Interviewer: How does a nanobody grip a site that combines an exposed strand edge, which needs hydrogen bonds, with a helix bearing both greasy and charged side chains? The target is UPF0235 protein A4E68_00858 from Thermodesulfobacteriota.

Target sequence: MPTLTVRETDRGVAFQIRVLPRSSRCELAGLHGDALKIRITAPPVEGRANEECIRFLSSLLNVKKSDVAIAAGQKSKNKRVTVAGLTPGDILRAIPENFHDGE

Starting nanobody, numbered sequentially along its chain: QVQLQESGGGLVQAGGSLRLSCAASGSILSSAAMGWYRQAPGKQREFVAISGGGIEAYAGSVKGRFTISRDNAKNTVYLQMNSLEPEDTAVYYCNVDLGGQNYWGQGTQVTVSA

In silico complex, binder last:
């Protein structure tokens, strides 16, 4: 069973993401270890990858961009994200059932 | 309308194991998130584990030691707790998140002695 590590915060939730840059499209790509795997189109240039992650996650989770923050790993493929106003259940509901990376 | 009944709590020595169960009455869709929270004396209730949508999520402090599992035919969720530590002492609450509506059990006490 794929697993995700989630921490409740005073204002919402925190979890890890693993970013795959320079993909053909921005999309949820399953789980990697205990992190949510995300393909992005941006090159791994400071700021652009983070902005794309925030935009994608805010759309996926149906929250404002200001509710999503990169709390750690701004220069890394492995990032810690916080999302205000959500519960762990909200995160799970946003993930499609049986979503897996391609071969 | 959903009622939850926890069981399986008790007293155990550090390093030991317990298995919690939570049976739900009423109709629970397989897509509903079911899980566990806990509250220690003097602390706020905190997330432990949740299962739904074909994945599991864990708090970092319990990952690797606790395993959530689910029997949708019985509307039951389990929490296998291994390598218990005194810091795991708390009342454990079952939770069902049905479309954003949260349902809670009355709790079961877990006490881990040194």
């Amino acid at each position: 069973m794929p697993t995700l590590t989630v921490r409740e915060t005073d204002r919402g939730v925190a979890f890890q993401i693993r970013v795959l840059p320079r993909s053909s499209r921005c999309e949820l790509a399953g789980l990697h270890g205990d992190a949510l795997k995300i393909r992005i189109t941006a090159p791994p240039v400071e700021g652009r990858a983070n902005e794309e992650c925030i935009r994608f996650l805010s759309s996926l989770l149906n929250v404002k961009k200001s509710d999503v923050a990169i709390a750690a790993g701004q220069k890394s493929k492995n990032k810690r994200v916080t999302v205000a106003g959500l519960t762990p259940g909200d995160i799970l509901r946003a993930i499609p059932e049986n979503f897996h990376d391609g071969e | 309308q959903v009622q939850l009944q926890e069981s399986g709590g008790g007293l155990v020595q550090a390093g030991g194991s317990l298995r919690l169960s939570c049976a739900a009455s009423g109709s629970i869709l397989s897509s509903a998130a079911m899980g566990w929270y806990r509250q220690a004396p003097g602390k706020q209730r905190e997330f432990v584990a949740i299962s739904g949508g074909g994945i599991e999520a864990y708090a970092g402090s319990v990952k690797g030691r606790f395993t959530i599992s689910r029997d949708n035919a019985k509307n039951t969720v389990y929490l296998q707790m291994n390598s218990l530590e005194p810091e795991d002492t708390a009342v454990y609450y079952c939770n069902v998140d049905l479309g954003g509506q949260n349902y809670w059990g009355q709790g079961t006490q877990v006490t881990v002695s040194a």

Designer: Every structure and outcome here is computed, and nothing is measured. Binder E56 and Y58, in CDR2, pair their backbones with target P2, L4 and V6. Binder I50 and I55 cover L92 on the target helix, while binder D97 forms a salt bridge with target R93.

Interviewer: What do I50Y, I55R and Y58H do together?

Designer: The variant ranks far worse than its parent, the best design so far, and cannot be placed reliably. Replacing both isoleucines over target L92 with bulkier, more polar residues may spoil that hydrophobic patch.

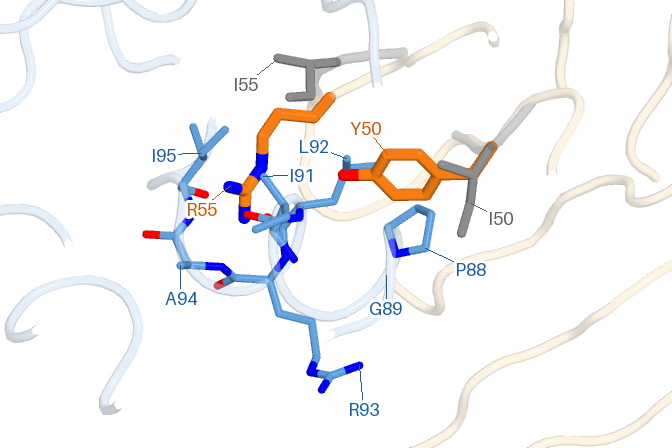
I55R and I50Y overlaid on the parent's pose near target L92 and I95, with old side chains gray, new ones orange and target residues blue. Throughout, dashed lines are the polar contacts of just the one model drawn; the text follows the consensus of the predictions, so the two can differ.

Interviewer: And G53S?

Designer: It ranks better and becomes the parent. Glycine only grazes target P96 and E97, whereas serine rests against I95 and hydrogen-bonds to the L92 and I95 backbone. Its hydroxyl probably satisfies polar groups exposed at the helix end.

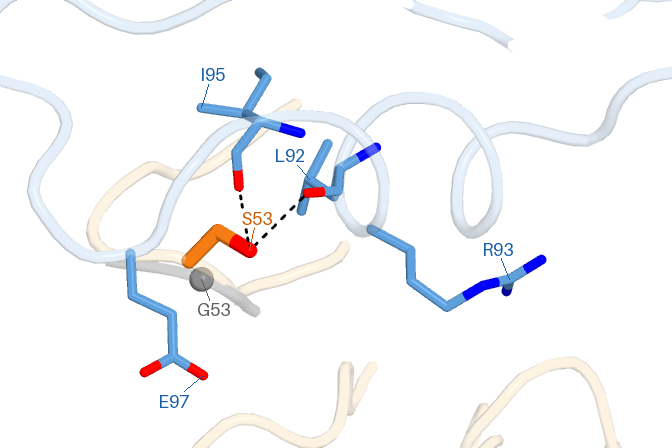
G53S beside target L92, I95 and E97.

Interviewer: What about Y58H, G99W and G100A?

Designer: That variant scores far below the parent, with no dependable pose. Both CDR3 glycines skim target R93, so added bulk could crowd it, but the tyrosine lying against target T3 is also gone.

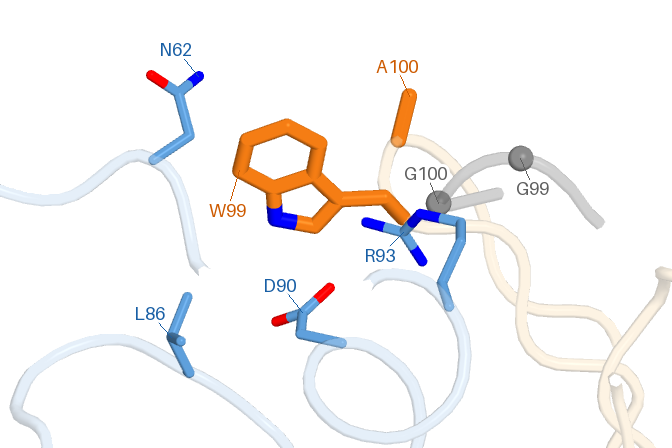
G99W and G100A overlaid on the parent's pose near target D90 and R93.

Interviewer: How does G52N fare?

Designer: It is predicted to be severely damaging. Glycine lightly touches target L92, and the variant's placement is uncertain. Perhaps space is tight, or the loop needs backbone angles that favor glycine.

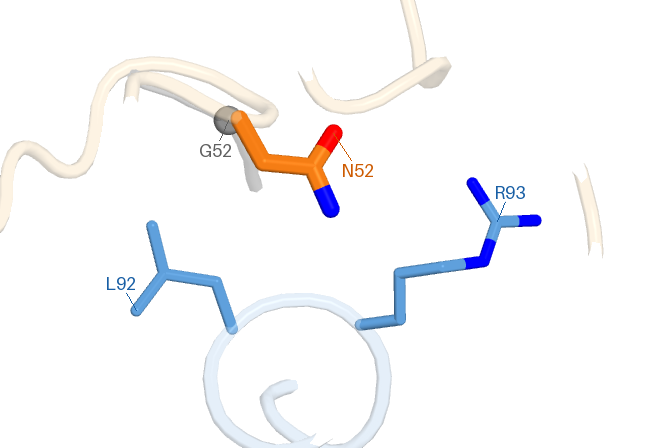
G52N beside target L92 and R93.

Interviewer: And G52P with S53T?

Designer: The pair ranks far worse, without a trustworthy pose. Proline could distort the loop, and threonine's extra methyl could disturb the serine's bonds to the target backbone, but their effects are not separated.

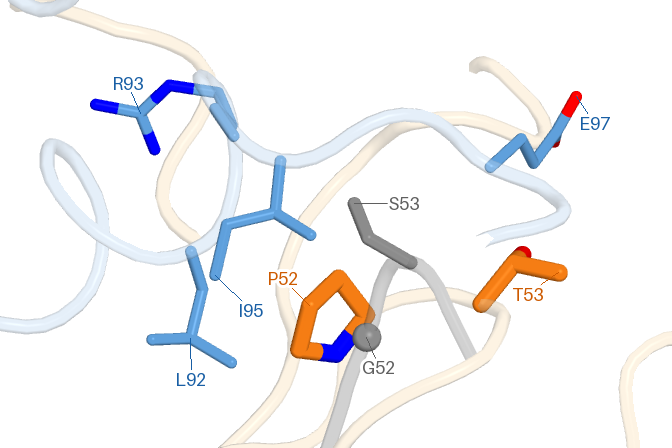
G52P and S53T near target L92, I95 and E97.

Interviewer: What does G52E do?

Designer: It underperforms badly in silico, leaving no reliable contacts to read. Since neutral asparagine also fares poorly beside target L92, charge alone is unlikely to be the cause.

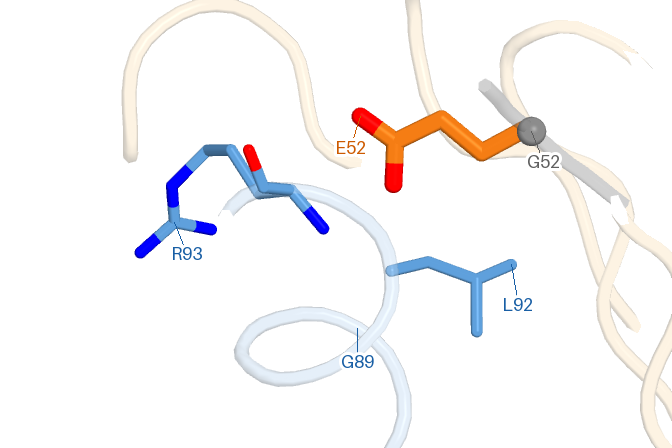
G52E overlaid on the parent's pose near target G89, L92 and R93.

Interviewer: How about Y58F and D97Y?

Designer: They score far below the parent, and the pose is unresolved. One mutation removes a hydroxyl from the ring against target T3, and the other removes the charge paired with target R93. Either could matter.

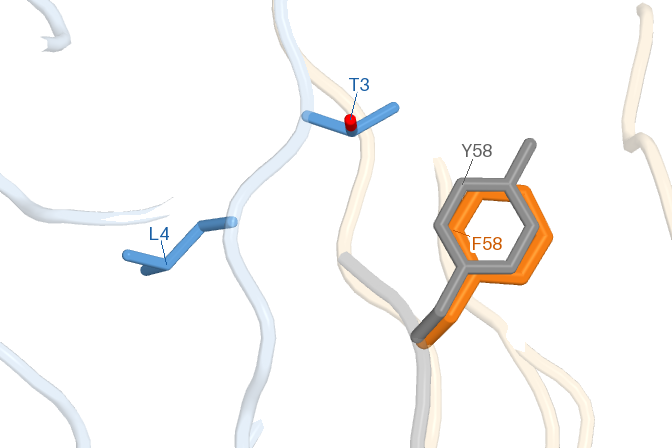
Y58F beside target T3 and L4.

Interviewer: What happens with E56I, A57L and D97R?

Designer: The modelled interaction gets stronger, and all three carry forward. Binder I56 lies against target M1 and T3 and adds a backbone bond with P2 to the one with L4. Where alanine meets only target L4, leucine also reaches V6, P88 and L92, plausibly filling a hydrophobic gap between strand and helix. Binder R97 switches its salt bridge to target D90 but sits near the like-charged R93, and binder S53 loses its bond to target I95. No single mutation can take the credit.

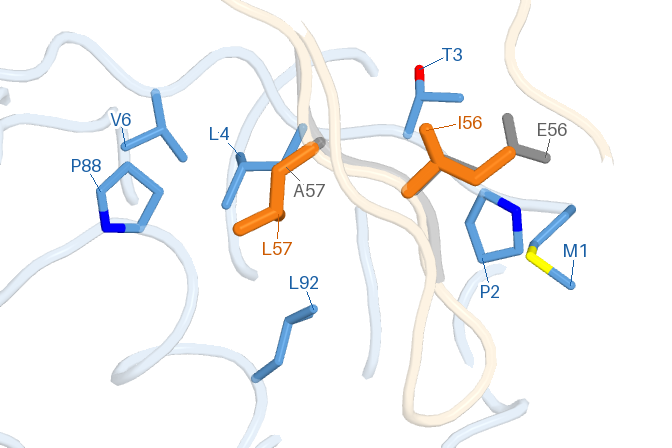
A57L and E56I among target M1, T3, L4, V6, P88 and L92.

Interviewer: And I50K, S53D and A59L?

Designer: This variant ranks far worse and has no settled placement. It puts charges where the parent contacts target L92 and I95, and burying them is probably costly. The leucine also adds bulk near target T5 and V6.

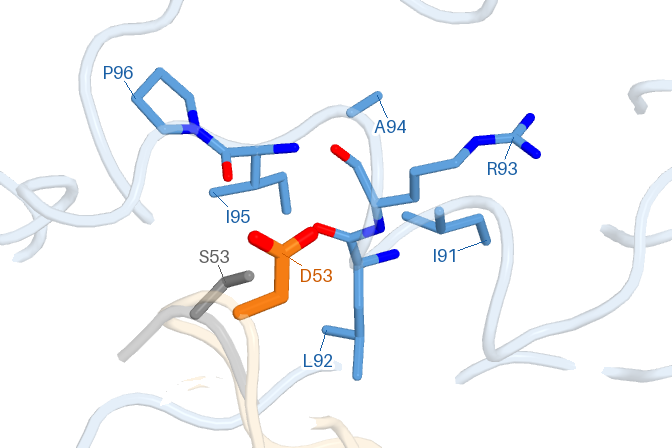
S53D overlaid on the parent's pose near target L92, I95 and P96.

Interviewer: What does G52N do in the current parent?

Designer: Again it scores far below, with no credible pose. The mutations gained since apparently do nothing to accommodate asparagine beside target L92.

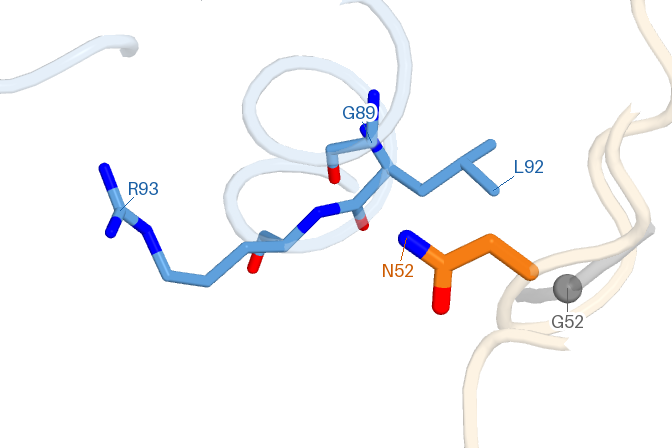
G52N overlaid on the parent's pose near target G89, L92 and R93.

Interviewer: How do G54F, L57D and Y58N fare?

Designer: They are predicted to be very damaging, and the binder's position is unclear. A carboxylate among target L4, V6, P88 and L92 is a likely liability, although the other mutations may contribute.

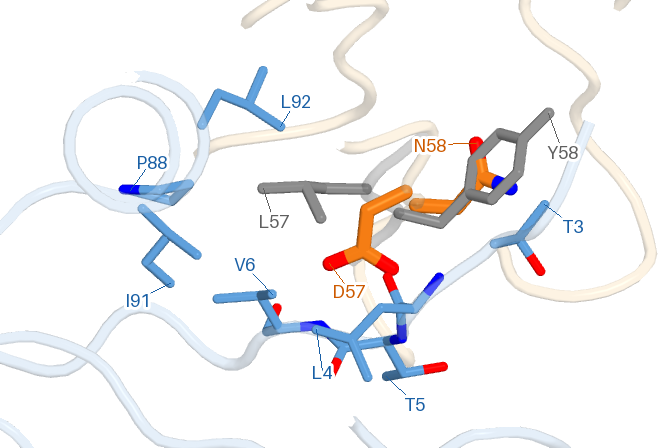
L57D and Y58N overlaid on the parent's pose near target T3, L4, V6 and L92.

Interviewer: What about I55D, Y58S and A59M?

Designer: The combination underperforms heavily in silico and cannot be positioned with confidence. The parent's I55 nestles among target L31, L92, I95 and F99, an oily setting that should suit aspartate poorly. Serine also gives up the ring against target T3.

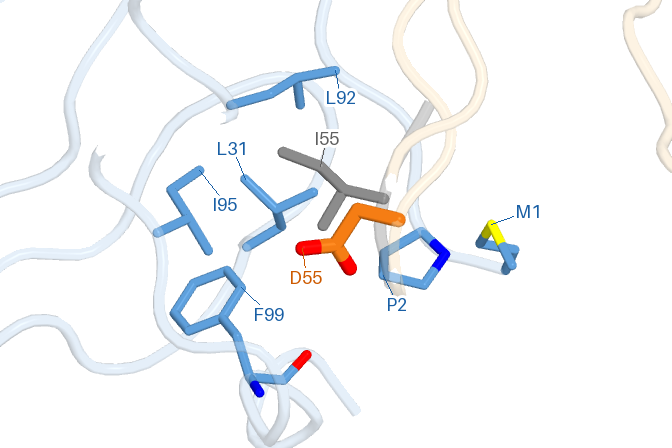
I55D overlaid on the parent's pose near target L31, L92, I95 and F99.

Interviewer: And I50T with R97D?

Designer: This variant outperforms the parent in silico and replaces it. Threonine keeps the contact with target L92. Aspartate gives up target G89 and D90 and restores the R93 salt bridge, while binder S53 stops resting on target I95. Position 97 has now changed in both directions within improved variants, always alongside other mutations, so its preferred charge remains uncertain.

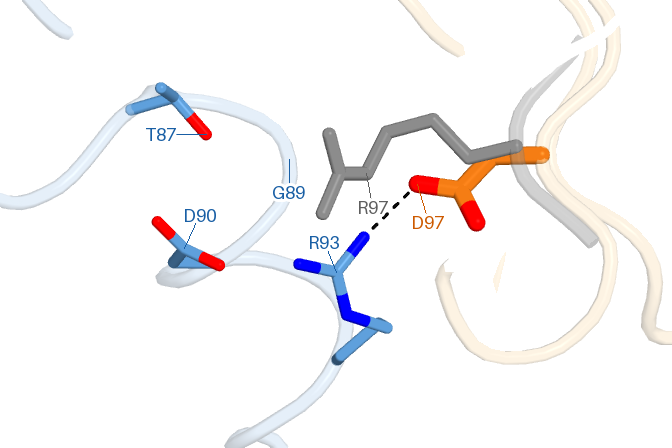
R97D near target G89, D90 and R93.

Interviewer: What does S51N do?

Designer: It ranks worse. Serine brushes target M1 and L92, and asparagine brushes only M1. Such faint contacts do not explain the drop.

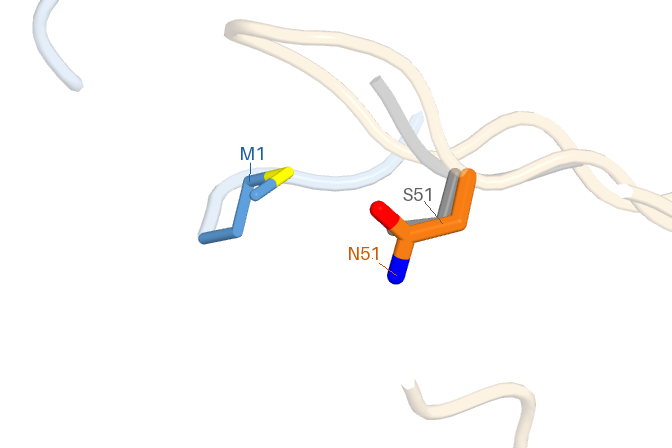
S51N beside target M1.

Interviewer: How about Y58N alone?

Designer: The modelled interaction gets weaker. The backbone bonds to target L4 and V6 survive, but the packing against T3 disappears. Asparagine gains a hydrogen bond to target T5 as binder K63 loses its own. New contacts from binder L57 to target I91 and from K63 to target D34 apparently do not compensate, suggesting that the ring is useful.

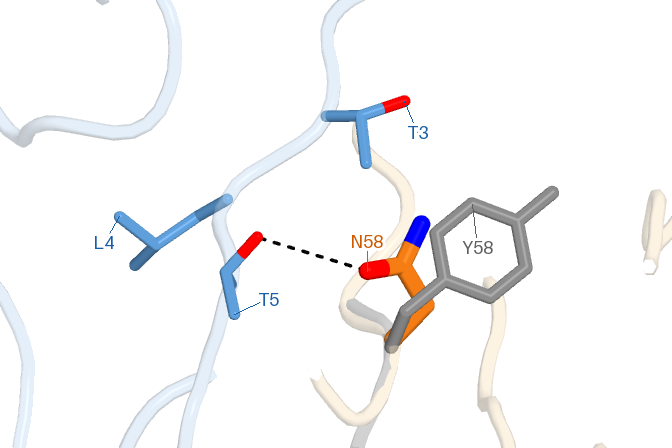
Y58N beside target T3, L4 and T5.

Interviewer: And S53V, G54R and D97E?

Designer: Together they score below the parent. Arginine gains packing and a backbone hydrogen bond at target E97, and the binder's new glutamate keeps the bridge to target R93. Valine, however, loses serine's now faint contacts around the helix end, and binder K63 loses its bond to target T5. Added contacts need not improve the whole.

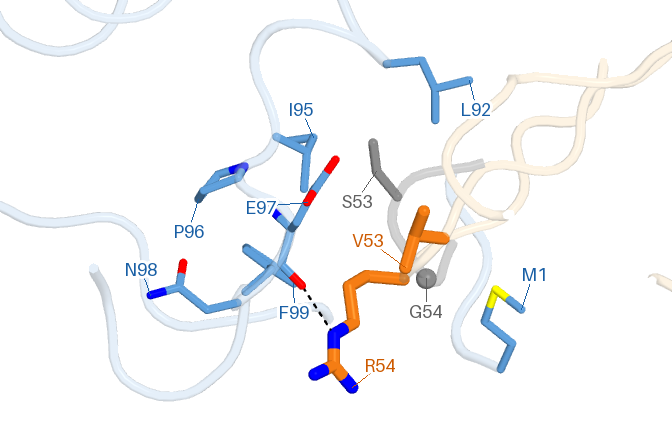
G54R and S53V near target M1, I95 and E97.

Interviewer: What comes of A33I, G52Y and Y58W?

Designer: They rank far worse. Isoleucine and tyrosine both make fuller contact with target L92, and tryptophan retains the T3 contact and strand pairing. Yet binder I56 loses its packing with target T3, and binder K63 its bond to target T5. The bulk may shift the fit, though these contacts hardly explain so large a fall.

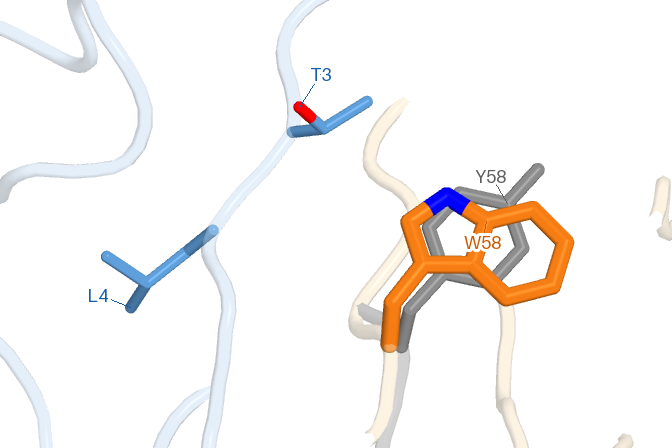
Y58W beside target T3 and L4.

Interviewer: And I56M?

Designer: It is predicted to be damaging. Methionine keeps the same contacts with target M1 and T3 and backbone bonds with P2 and L4, so these offer no explanation. Beta-branched isoleucine may simply hold a strand shape better.

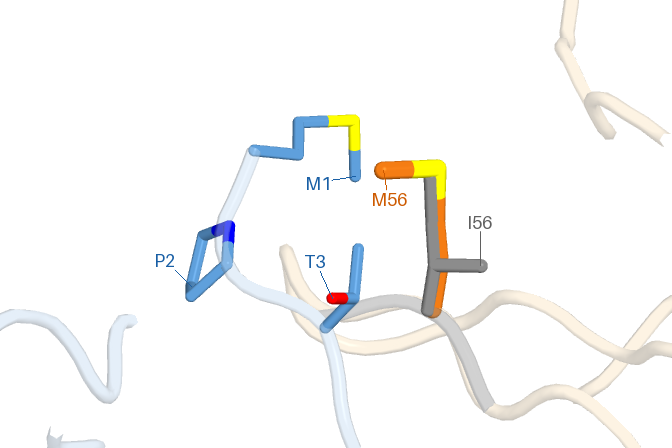
I56M beside target M1, P2 and T3.

Interviewer: Which design is best overall?

Designer: The one carrying I50T, G53S, E56I and A57L. It ranks far better than the start, and its interface is confidently predicted.

Final sequence: QVQLQESGGGLVQAGGSLRLSCAASGSILSSAAMGWYRQAPGKQREFVATSGSGIILYAGSVKGRFTISRDNAKNTVYLQMNSLEPEDTAVYYCNVDLGGQNYWGQGTQVTVSA

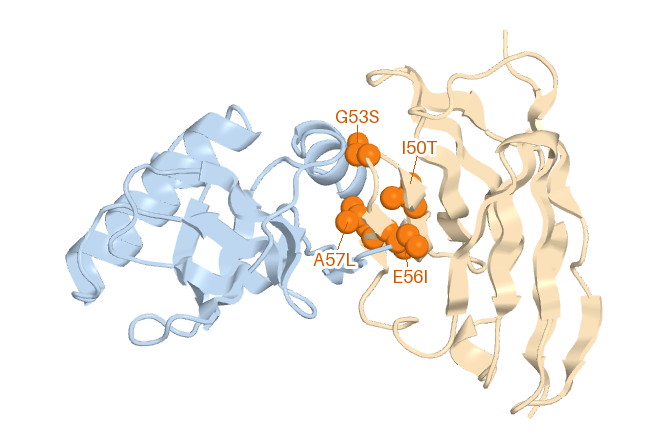
The final complex, with the target pale blue, the binder pale orange and side chains that differ from the start as orange spheres.

Interviewer: So what does this target want from a binder?

Designer: The predictions favor a CDR2 strand whose positions 56 and 58 pair with the backbone of target P2, L4 and V6, with isoleucine at 56 and tyrosine at 58 covering target T3. They favor hydrophobic residues at 55 and 57 around target L92, which binder T50 also touches, and serine over glycine at 53. Around this core, binder F47 meets target E8 and P88, binder K63 engages target T5 and D34, and binder D97 pairs with target R93.

They disfavor replacing binder G52, as well as asparagine at 51 or 58 and methionine at 56. Charges at 50, 55 and 57 also look best avoided, although that evidence comes only from combined mutations.